Student: The target is a DUF1569 domain-containing protein from Fluviicola, possibly just one domain of it: MIRKTLFSKQALQISIDRINQLQADKTPLWGKMNVSQMLDHCSETMKVARGEKELKRIFLSYILGSMMKESFYNDKPIPKNGPTHKDFIITTTSDFEKAKKELIDHLVAFQEAGMDKCTDAPHSFFGKITKEQWGLGMYKHLDHHLQQFGV

The starting design is a 72-residue minibinder: GDTDFLLPAPLSPETKREIMRLIREMQRESRPIIREYFDHPDGPMTAAEFMRRTMRVIRRYFALIYRAKRNN

Predicted complex (target, then binder):
Amino acid sequence: MIRKTLFSKQALQISIDRINQLQADKTPLWGKMNVSQMLDHCSETMKVARGEKELKRIFLSYILGSMMKESFYNDKPIPKNGPTHKDFIITTTSDFEKAKKELIDHLVAFQEAGMDKCTDAPHSFFGKITKEQWGLGMYKHLDHHLQQFGV
Amino acid sequence: GDTDFLLPAPLSPETKREIMRLIREMQRESRPIIREYFDHPDGPMTAAEFMRRTMRVIRRYFALIYRAKRNN
């Protein structure tokens, strides 16, 4: 399987097309988030990748991060209902169209800014990763949640 | 590497070696749990079971590390 990166214009456009297939009342195939919460969750993770949000490395990252790091950017699917950093847990429901536009804006900005503007901070869970690995991992994360909603 | 921050000064060389040994053992015991979970994303281990099993290993070794620091 060819891995995709959010630094690619083609992968970005595919992702935007999938996002545009979402509907406000779409229900997830797994997990508890509604679609607007999923969109907000993805926007929060994009803020981290873009350096607009900083998370402290969690305790487990210092001990186990290197053993789990490859799972962030490899070609294996993310386990469903995996652990989520507390700062990415969304407890309120925003407007669907606003959440959708906000995520698309973050994705476009990420791709347009390129690797030079990608965060230098270690991933809160996986530790230090390269900018290329950020692009692969952020695509994989977005793809996981789009699959969660059947798109 | 990533675990070096867990060796705060001032610790004796013997204590540092014991703590590093314990950290390596913790990693060794955690590895099969991590591989089972992440290598088999559709497998039977739930996220809750993954957290429970890894935290059990982590808590045991941190008790041992605390004891090693106290005996410094």
């Amino acid at each position: 399987m060819i891995r995709k990166t959010l630094f690619s214009k083609q992968a970005l456009q595919i992702s935007i097309d999938r996002i545009n297939q979402l509907q406000a009342d779409k229900t997830p195939l797994w997990g508890k988030m509604n679609v607007s919460q999923m969109l907000d969750h993805c926007s929060e993770t994009m803020k981290v990748a873009r350096g607009e949000k900083e998370l402290k490395r969690i305790f487990l990252s210092y001990i186990l991060g290197s053993m789990m790091k490859e799972s962030f950017y490899n070609d294996k699917p993310i386990p469903k209902n995996g652990p989520t950093h507390k700062d990415f847990i969304i407890t309120t429901t925003s407007d669907f169209e606003k959440a959708k536009k906000e995520l698309i804006d973050h994705l476009v900005a990420f791709q347009e800014a390129g690797m030079d503007k990608c965060t230098d901070a270690p991933h809160s869970f996986f530790g230090k990763i390269t900018k290329e690995q950020w692009g692969l991992g952020m695509y994989k994360h977005l793809d996981h949640h789009l699959q969660q909603f059947g798109v | 590497g990533d675990t070096d921050f867990l060796l705060p000064a001032p610790l004796s060389p013997e204590t540092k070696r014991e703590i590093m040994r314990l950290i390596r053992e913790m990693q060794r015991e955690s590895r099969p749990i991590i591989r089972e979970y992440f290598d088999h994303p559709d497998g039977p281990m739930t996220a809750a079971e993954f957290m429970r099993r890894t935290m059990r290993v982590i808590r045991r070794y941190f008790a041992l590390i605390y004891r090693a620091k106290r005996n410094n």

How does it sit?

Tutor: All structures here are models, and the binding outcomes are predictions drawn from them, not measurements. The binder lays two helices against a largely hydrophobic helical stretch of the target, including Phe59, Leu60, Ile63, Leu64, Met67 and Met68. The end of its first helix and the turn beyond meet the target's loop around Pro79. Binder Asp2 and Asp39 form salt bridges with target Arg57 and Lys76, respectively.

Student: What does Y37I/P41R do?

Tutor: It is predicted to impair binding. In the parent, meaning the best design so far, binder Tyr37 rests on target Pro79, and binder Pro41 on Pro77 and Pro79. Replacing both rings may spoil the fit to this loop, but the new complex is too uncertain to read contacts from. The parent stays.

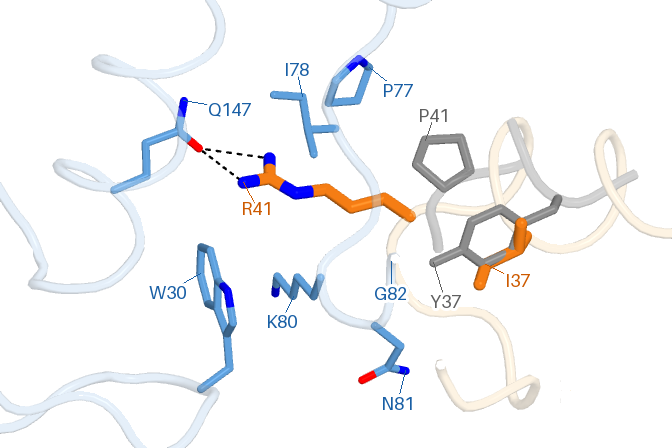
Y37I/P41R near target Pro77, Lys80 and Asn81, with old side chains gray, new ones orange and target residues blue. In every panel, a dashed line is a polar contact in that particular model; a bond that most other predictions lack is treated as absent in the text.

Student: And A47E/F50L?

Tutor: That brings a large predicted loss, so it is dropped. Binder Ala47 lies against target Gly82, while binder Phe50 only grazes Met68 and Pro83. A charged glutamate may be hard to fit so near the target's backbone, but no reliable placement emerges, and either swap could be responsible.

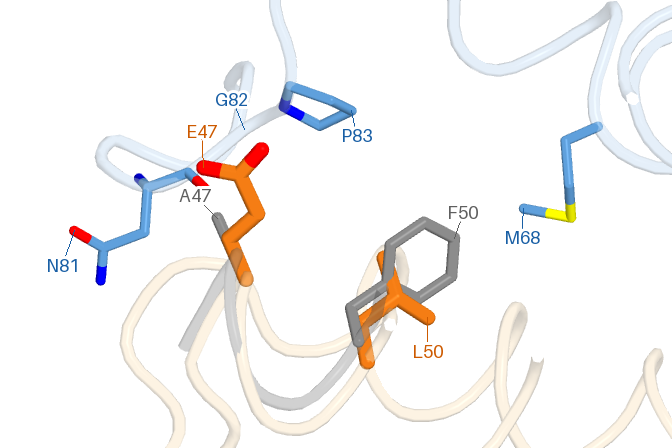
A47E/F50L beside target Met68, Gly82 and Pro83.

Student: What about Q27R, in the first helix?

Tutor: Computed binding goes up sharply, and this becomes the parent. Like the glutamine, Arg27 hydrogen-bonds to the backbone of target Ile63 and lies against Met67. Its longer, charged side chain may serve both roles better. Elsewhere, binder Asp42 gains a salt bridge to target Lys80, and binder Ala47 and Phe50 settle onto Pro83 and Met68, respectively, though binder Phe5 leaves Tyr62 and Pro41 leaves Pro79.

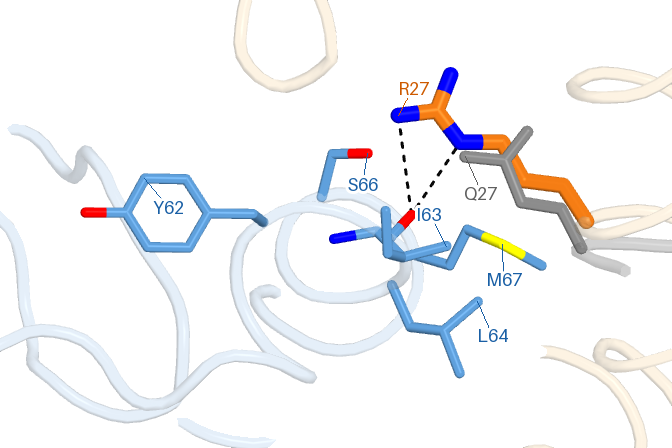
Q27R with target Ile63, Ser66 and Met67.

Student: How does I58V/F62L fare, in the second helix?

Tutor: Predicted binding is about level, so the parent stays. Binder Ile58 touches target Phe59, Ile63 and Leu64, whereas valine reaches only Ile63. At binder position 62, leucine keeps Phe59 but loses Ile63. This patch seems to tolerate somewhat smaller hydrophobic residues.

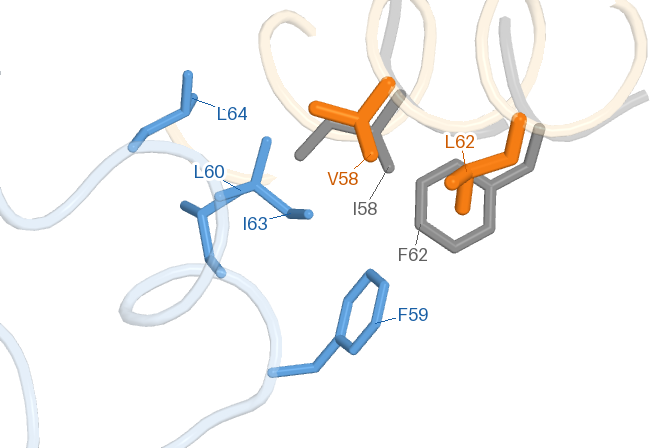
I58V/F62L facing target Phe59, Leu60, Ile63 and Leu64.

Student: What happens with M26I/Y66D?

Tutor: It is expected to be a stronger binder, and both swaps carry forward. Binder Ile26 sits on target Ile63 as the methionine does, and neither residue at binder position 66 has a lasting target contact. Nearby contacts shuffle, with binder Ile58 gaining target Leu60 and binder Met55 losing Phe59. A stiffer side chain at 26 may help, but the swaps cannot be credited separately.

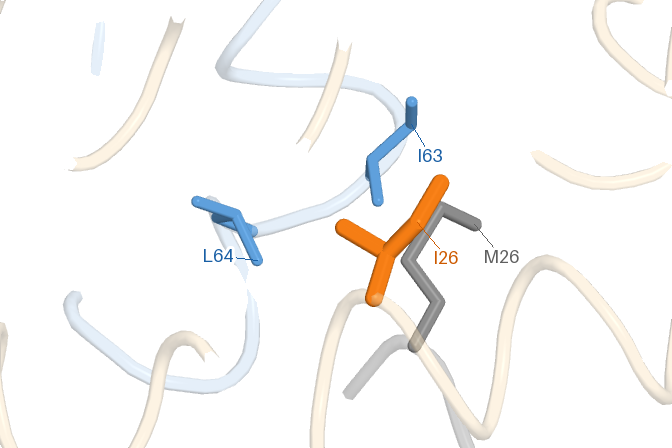
M26I next to target Ile63 and Leu64.

Student: And R31W?

Tutor: Computed binding hardly moves, and the parent keeps its arginine. Both side chains at binder position 31 lean on target Met67, so the arginine's hydrocarbon stem apparently covers it about as usefully as an aromatic ring.

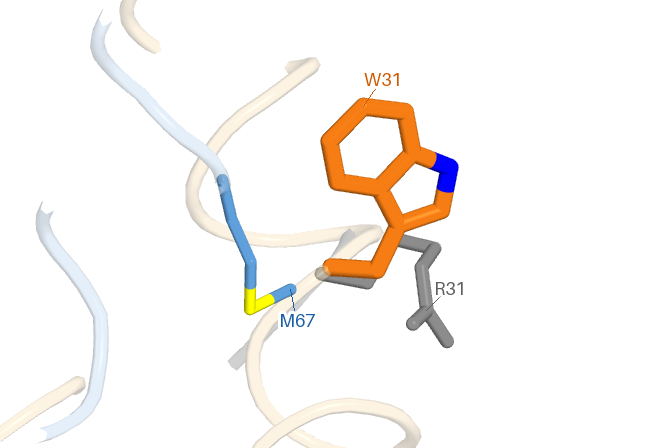
R31W alongside target Met67.

Student: What does T54L/I58V give?

Tutor: A predicted loss, so neither swap is kept. Binder Leu54 meets target Leu64 as the threonine does, but Val58 retains only Leu60, giving up Phe59, Ile63 and Leu64. Binder Ile34 also loses Leu64. Since I58V is tolerated alongside F62L, crowding by the larger Leu54 is a plausible cause.

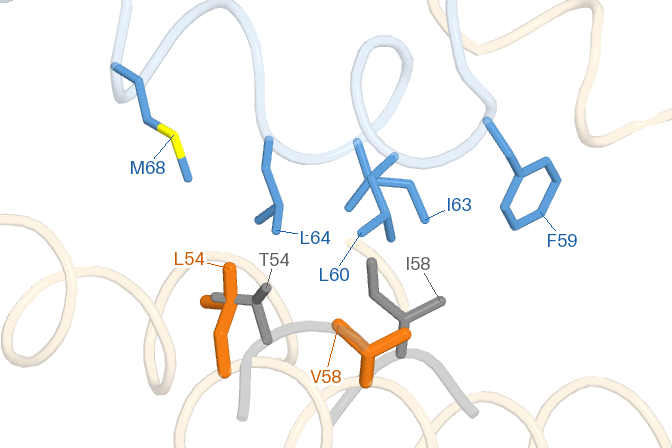
I58V/T54L among target Phe59, Leu60, Ile63, Leu64 and Met68.

Student: And P10S/T54L?

Tutor: This is predicted to impair binding and is set aside. Binder position 10 has no persistent target contact either way. Leu54 again touches target Leu64, while binder Ser30 and Ile34 lose it, despite new contacts from binder Ile23 and Arg27 around target Ile63. The repeat suggests that leucine displaces its neighbors, although T54L never appears alone.

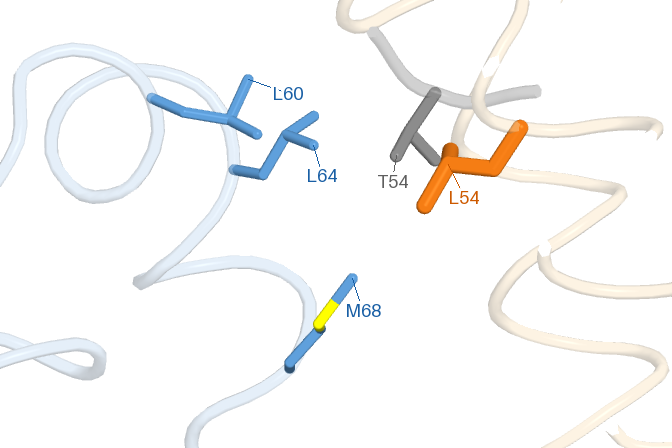
T54L with target Leu60, Leu64 and Met68.

Student: What about I19V/M20R?

Tutor: Computed binding goes up, making this the parent. Neither of these first-helix positions holds a contact with the target, before or after. Binder Thr3 picks up target Ile63 and binder Met55 regains Phe59, which binder Ile58 loses. The effect may be indirect, and the contacts don't really explain it.

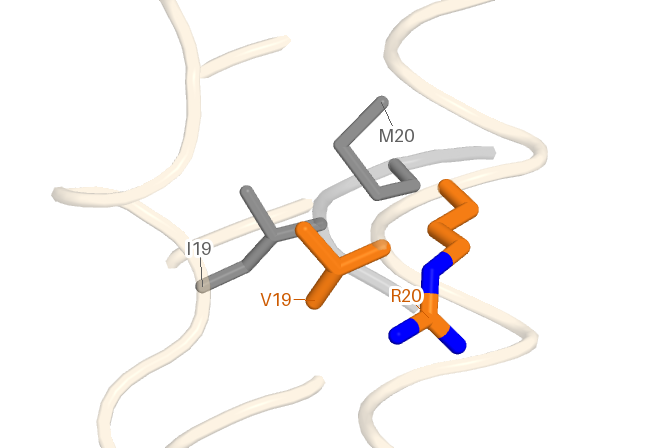
I19V/M20R, with no target residue near enough to draw.

Student: How does D2Q/T46V do?

Tutor: It is expected to be a much weaker binder, so the parent stands. Binder Asp2 pairs with target Arg57 and touches Tyr62, while neutral glutamine keeps only a hydrogen bond to Arg57. Binder Thr46 brushes target Asn81, and valine loses even that. The missing charge pair is a likely cost, though T46V may contribute.

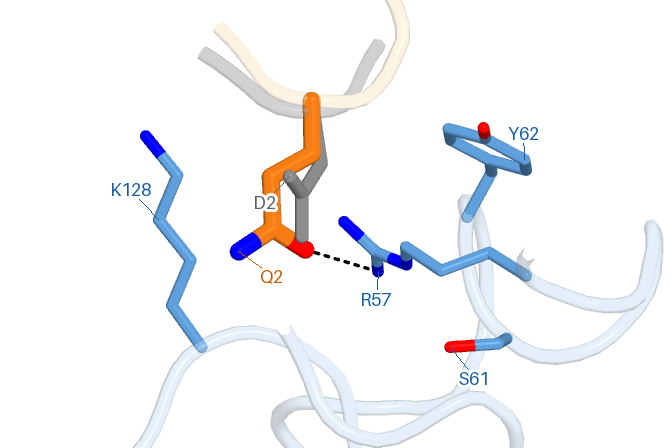
D2Q near target Arg57, Ser61 and Tyr62.

Student: And F38Y/F62Y?

Tutor: Computed binding goes down, and the pair is dropped. Binder Tyr38 keeps the phenylalanine's contacts with target Met68, Ser71 and Pro79, while binder Tyr62 keeps Phe59 but loses Ile63. Backbone hydrogen bonds from binder Pro41 and Ala47 to target Lys80 and Asn81 also disappear. Perhaps the hydroxyl at 38 nudges that loop, but the swaps are not separated.

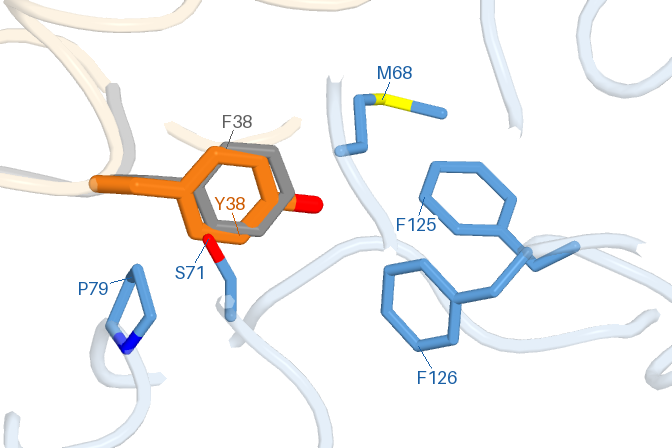
F38Y amid target Met68, Ser71, Pro79, Phe125 and Phe126.

Student: What comes of I58L/F62M?

Tutor: There is no clear predicted change, and the parent stays. Binder Leu58 holds target Leu60 and Ile63 but releases Leu64, and binder Met62 holds Phe59 but releases Ile63. Hydrophobic character seems to matter more here than exact shape.

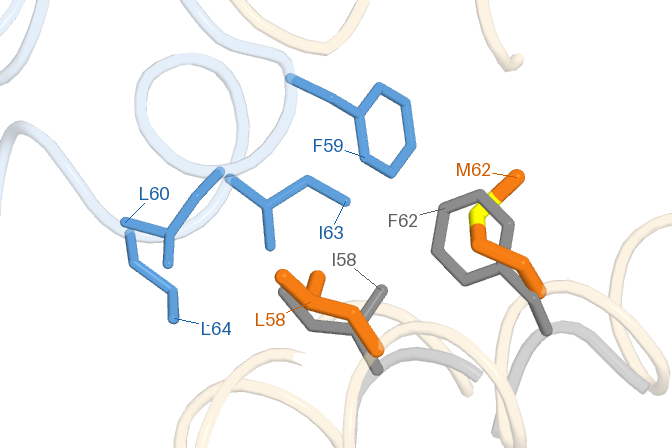
I58L/F62M opposite target Phe59, Leu60, Ile63 and Leu64.

Student: And F38S?

Tutor: The predicted loss is large, so Phe38 stays. The binder's ring spans target Met68, Ser71 and Pro79, whereas serine scarcely reaches Met68. Farther off, binder Asp2, Thr3 and Ser30 lose hydrophobic contacts too. This lone swap suggests that filling the space between the target's helix and loop steadies the whole interface.

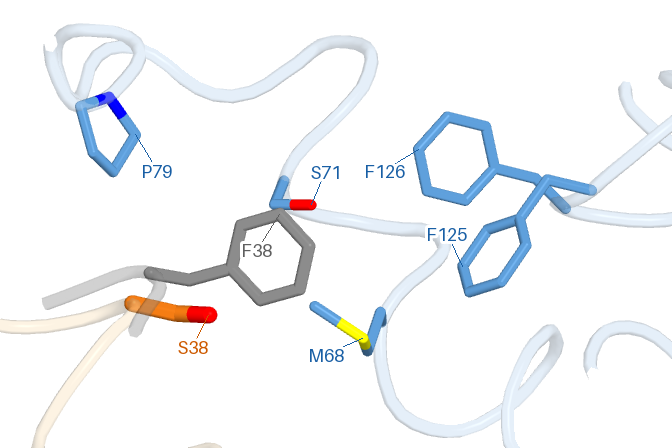
F38S with target Met68, Ser71, Pro79, Phe125 and Phe126.

Student: What does F62W do?

Tutor: It leaves computed binding essentially unchanged and is not adopted. Binder Trp62 covers target Phe59 and Ile63 just as phenylalanine does, while binder Met55 slips off Phe59. There seems to be room for a bigger ring, but no reward.

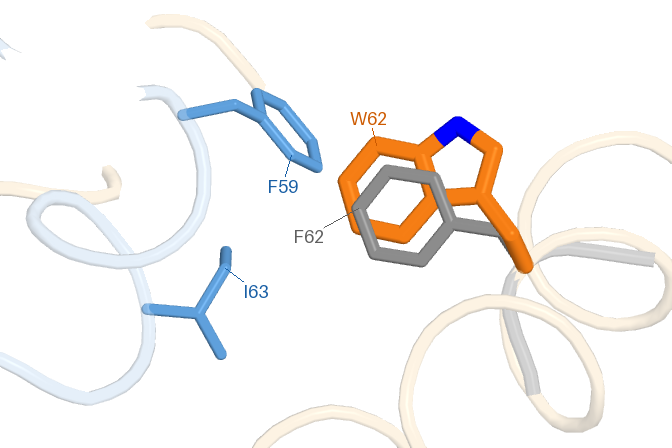
F62W beside target Phe59 and Ile63.

Student: How about R27P?

Tutor: It is predicted to impair binding severely, and Arg27 remains. Binder Pro27 still touches target Met67 but loses the hydrogen bond to Ile63's backbone, which both glutamine and arginine make. Proline also tends to bend a helix, so the cost probably goes beyond that bond.

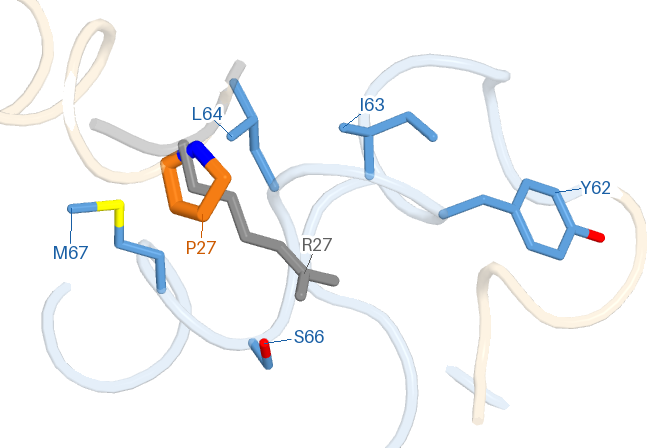
R27P near target Ile63, Ser66 and Met67.

Student: And I34L/Y37V?

Tutor: Computed binding falls steeply, so the parent is retained. Binder Leu34 keeps target Leu64 and Met68 but loses Met67, while binder Val37 still reaches Pro79. Binder Ala47 comes off target Gly82, and Phe50 shifts from Met68 to Pro83. Side-chain shape appears to matter in this region, though either swap could drive the loss.

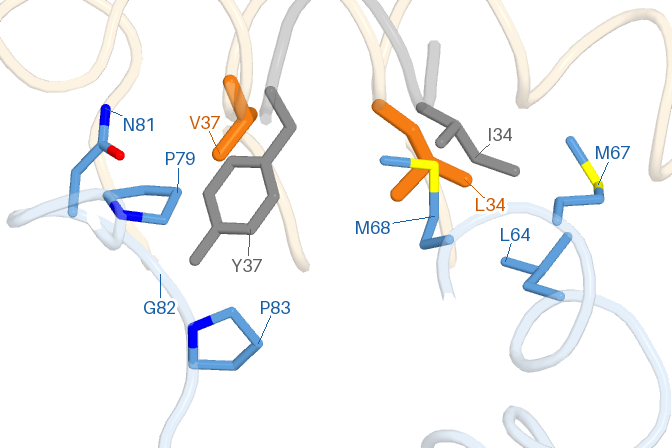
I34L/Y37V against target Leu64, Met67, Met68 and Pro79.

Student: What happens with T54S?

Tutor: Predicted binding holds about steady, and the parent keeps threonine. Binder Thr54 rests on target Leu64, while serine only skims Leu60 and Leu64. That contact seems dispensable, consistent with a position that accepts small residues better than leucine.

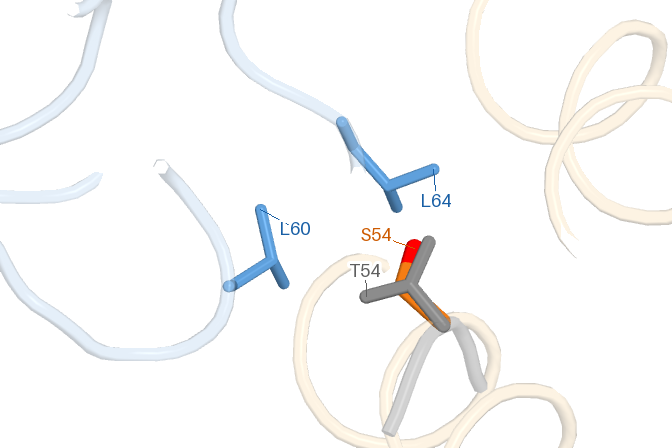
T54S next to target Leu60 and Leu64.

Student: And D2Q/I58K?

Tutor: It is expected to be a weaker binder and is not kept. Binder Gln2 again trades the salt bridge with target Arg57 for a hydrogen bond. Binder Lys58 touches Phe59 and Leu60 but loses Ile63 and Leu64, and brings a charge to an oily patch. Either could hurt, though both designs containing D2Q show predicted losses.

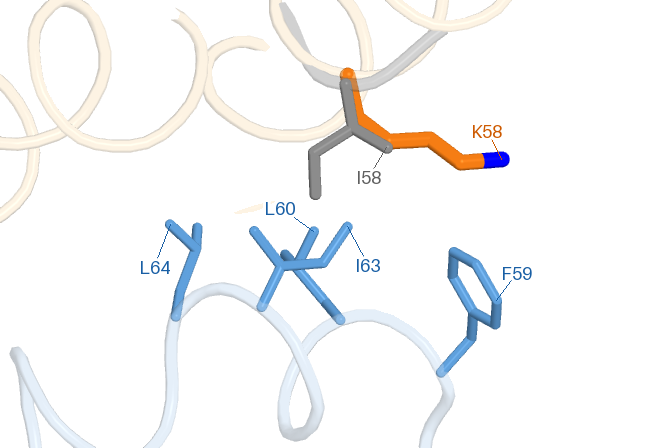
I58K facing target Phe59, Leu60, Ile63 and Leu64.

Student: Which design is best overall?

Tutor: The one carrying I19V/M20R/M26I/Q27R/Y66D, which has a confidently modeled interface and a large predicted gain over the start: GDTDFLLPAPLSPETKREVRRLIREIRRESRPIIREYFDHPDGPMTAAEFMRRTMRVIRRYFALIDRAKRNN

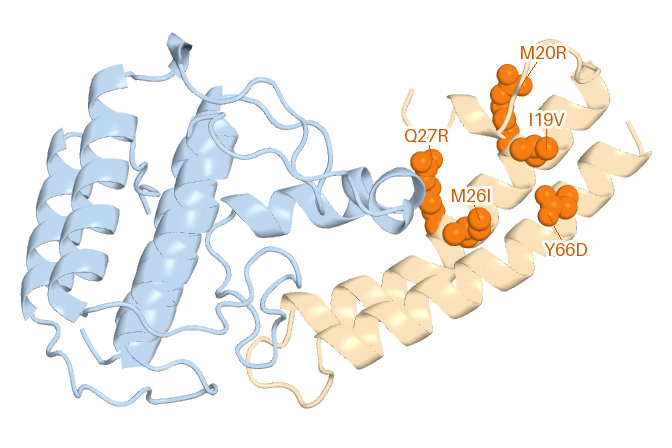
The whole final complex, with the target pale blue, the binder pale orange and side chains that differ from the start as orange spheres.

Student: So what does this target want from a binder?

Tutor: The predictions favor hydrophobic cover from target Phe59 to Met68, along with a close fit to the loop from Lys76 to Pro83. The clearest evidence is for arginine at binder position 27, bonding to target Ile63's backbone, and phenylalanine at 38, spanning Met68, Ser71 and Pro79. Paired swaps suggest keeping the binder's Asp2 opposite target Arg57, along with its Ile34, Tyr37, Pro41, Ala47 and Phe50. Ile26, Val19, Arg20 and Asp66 also belong to the favored binder, though their separate contributions are unknown.

Binder positions 58 and 62 accept several hydrophobic shapes, 31 takes arginine or tryptophan, and 54 suits something small. The predictions argue most directly against proline at 27 and serine at 38. Less certainly, they disfavor leucine at 54, lysine at 58, tyrosines at 38 and 62 together, and removing the negative charge at 2.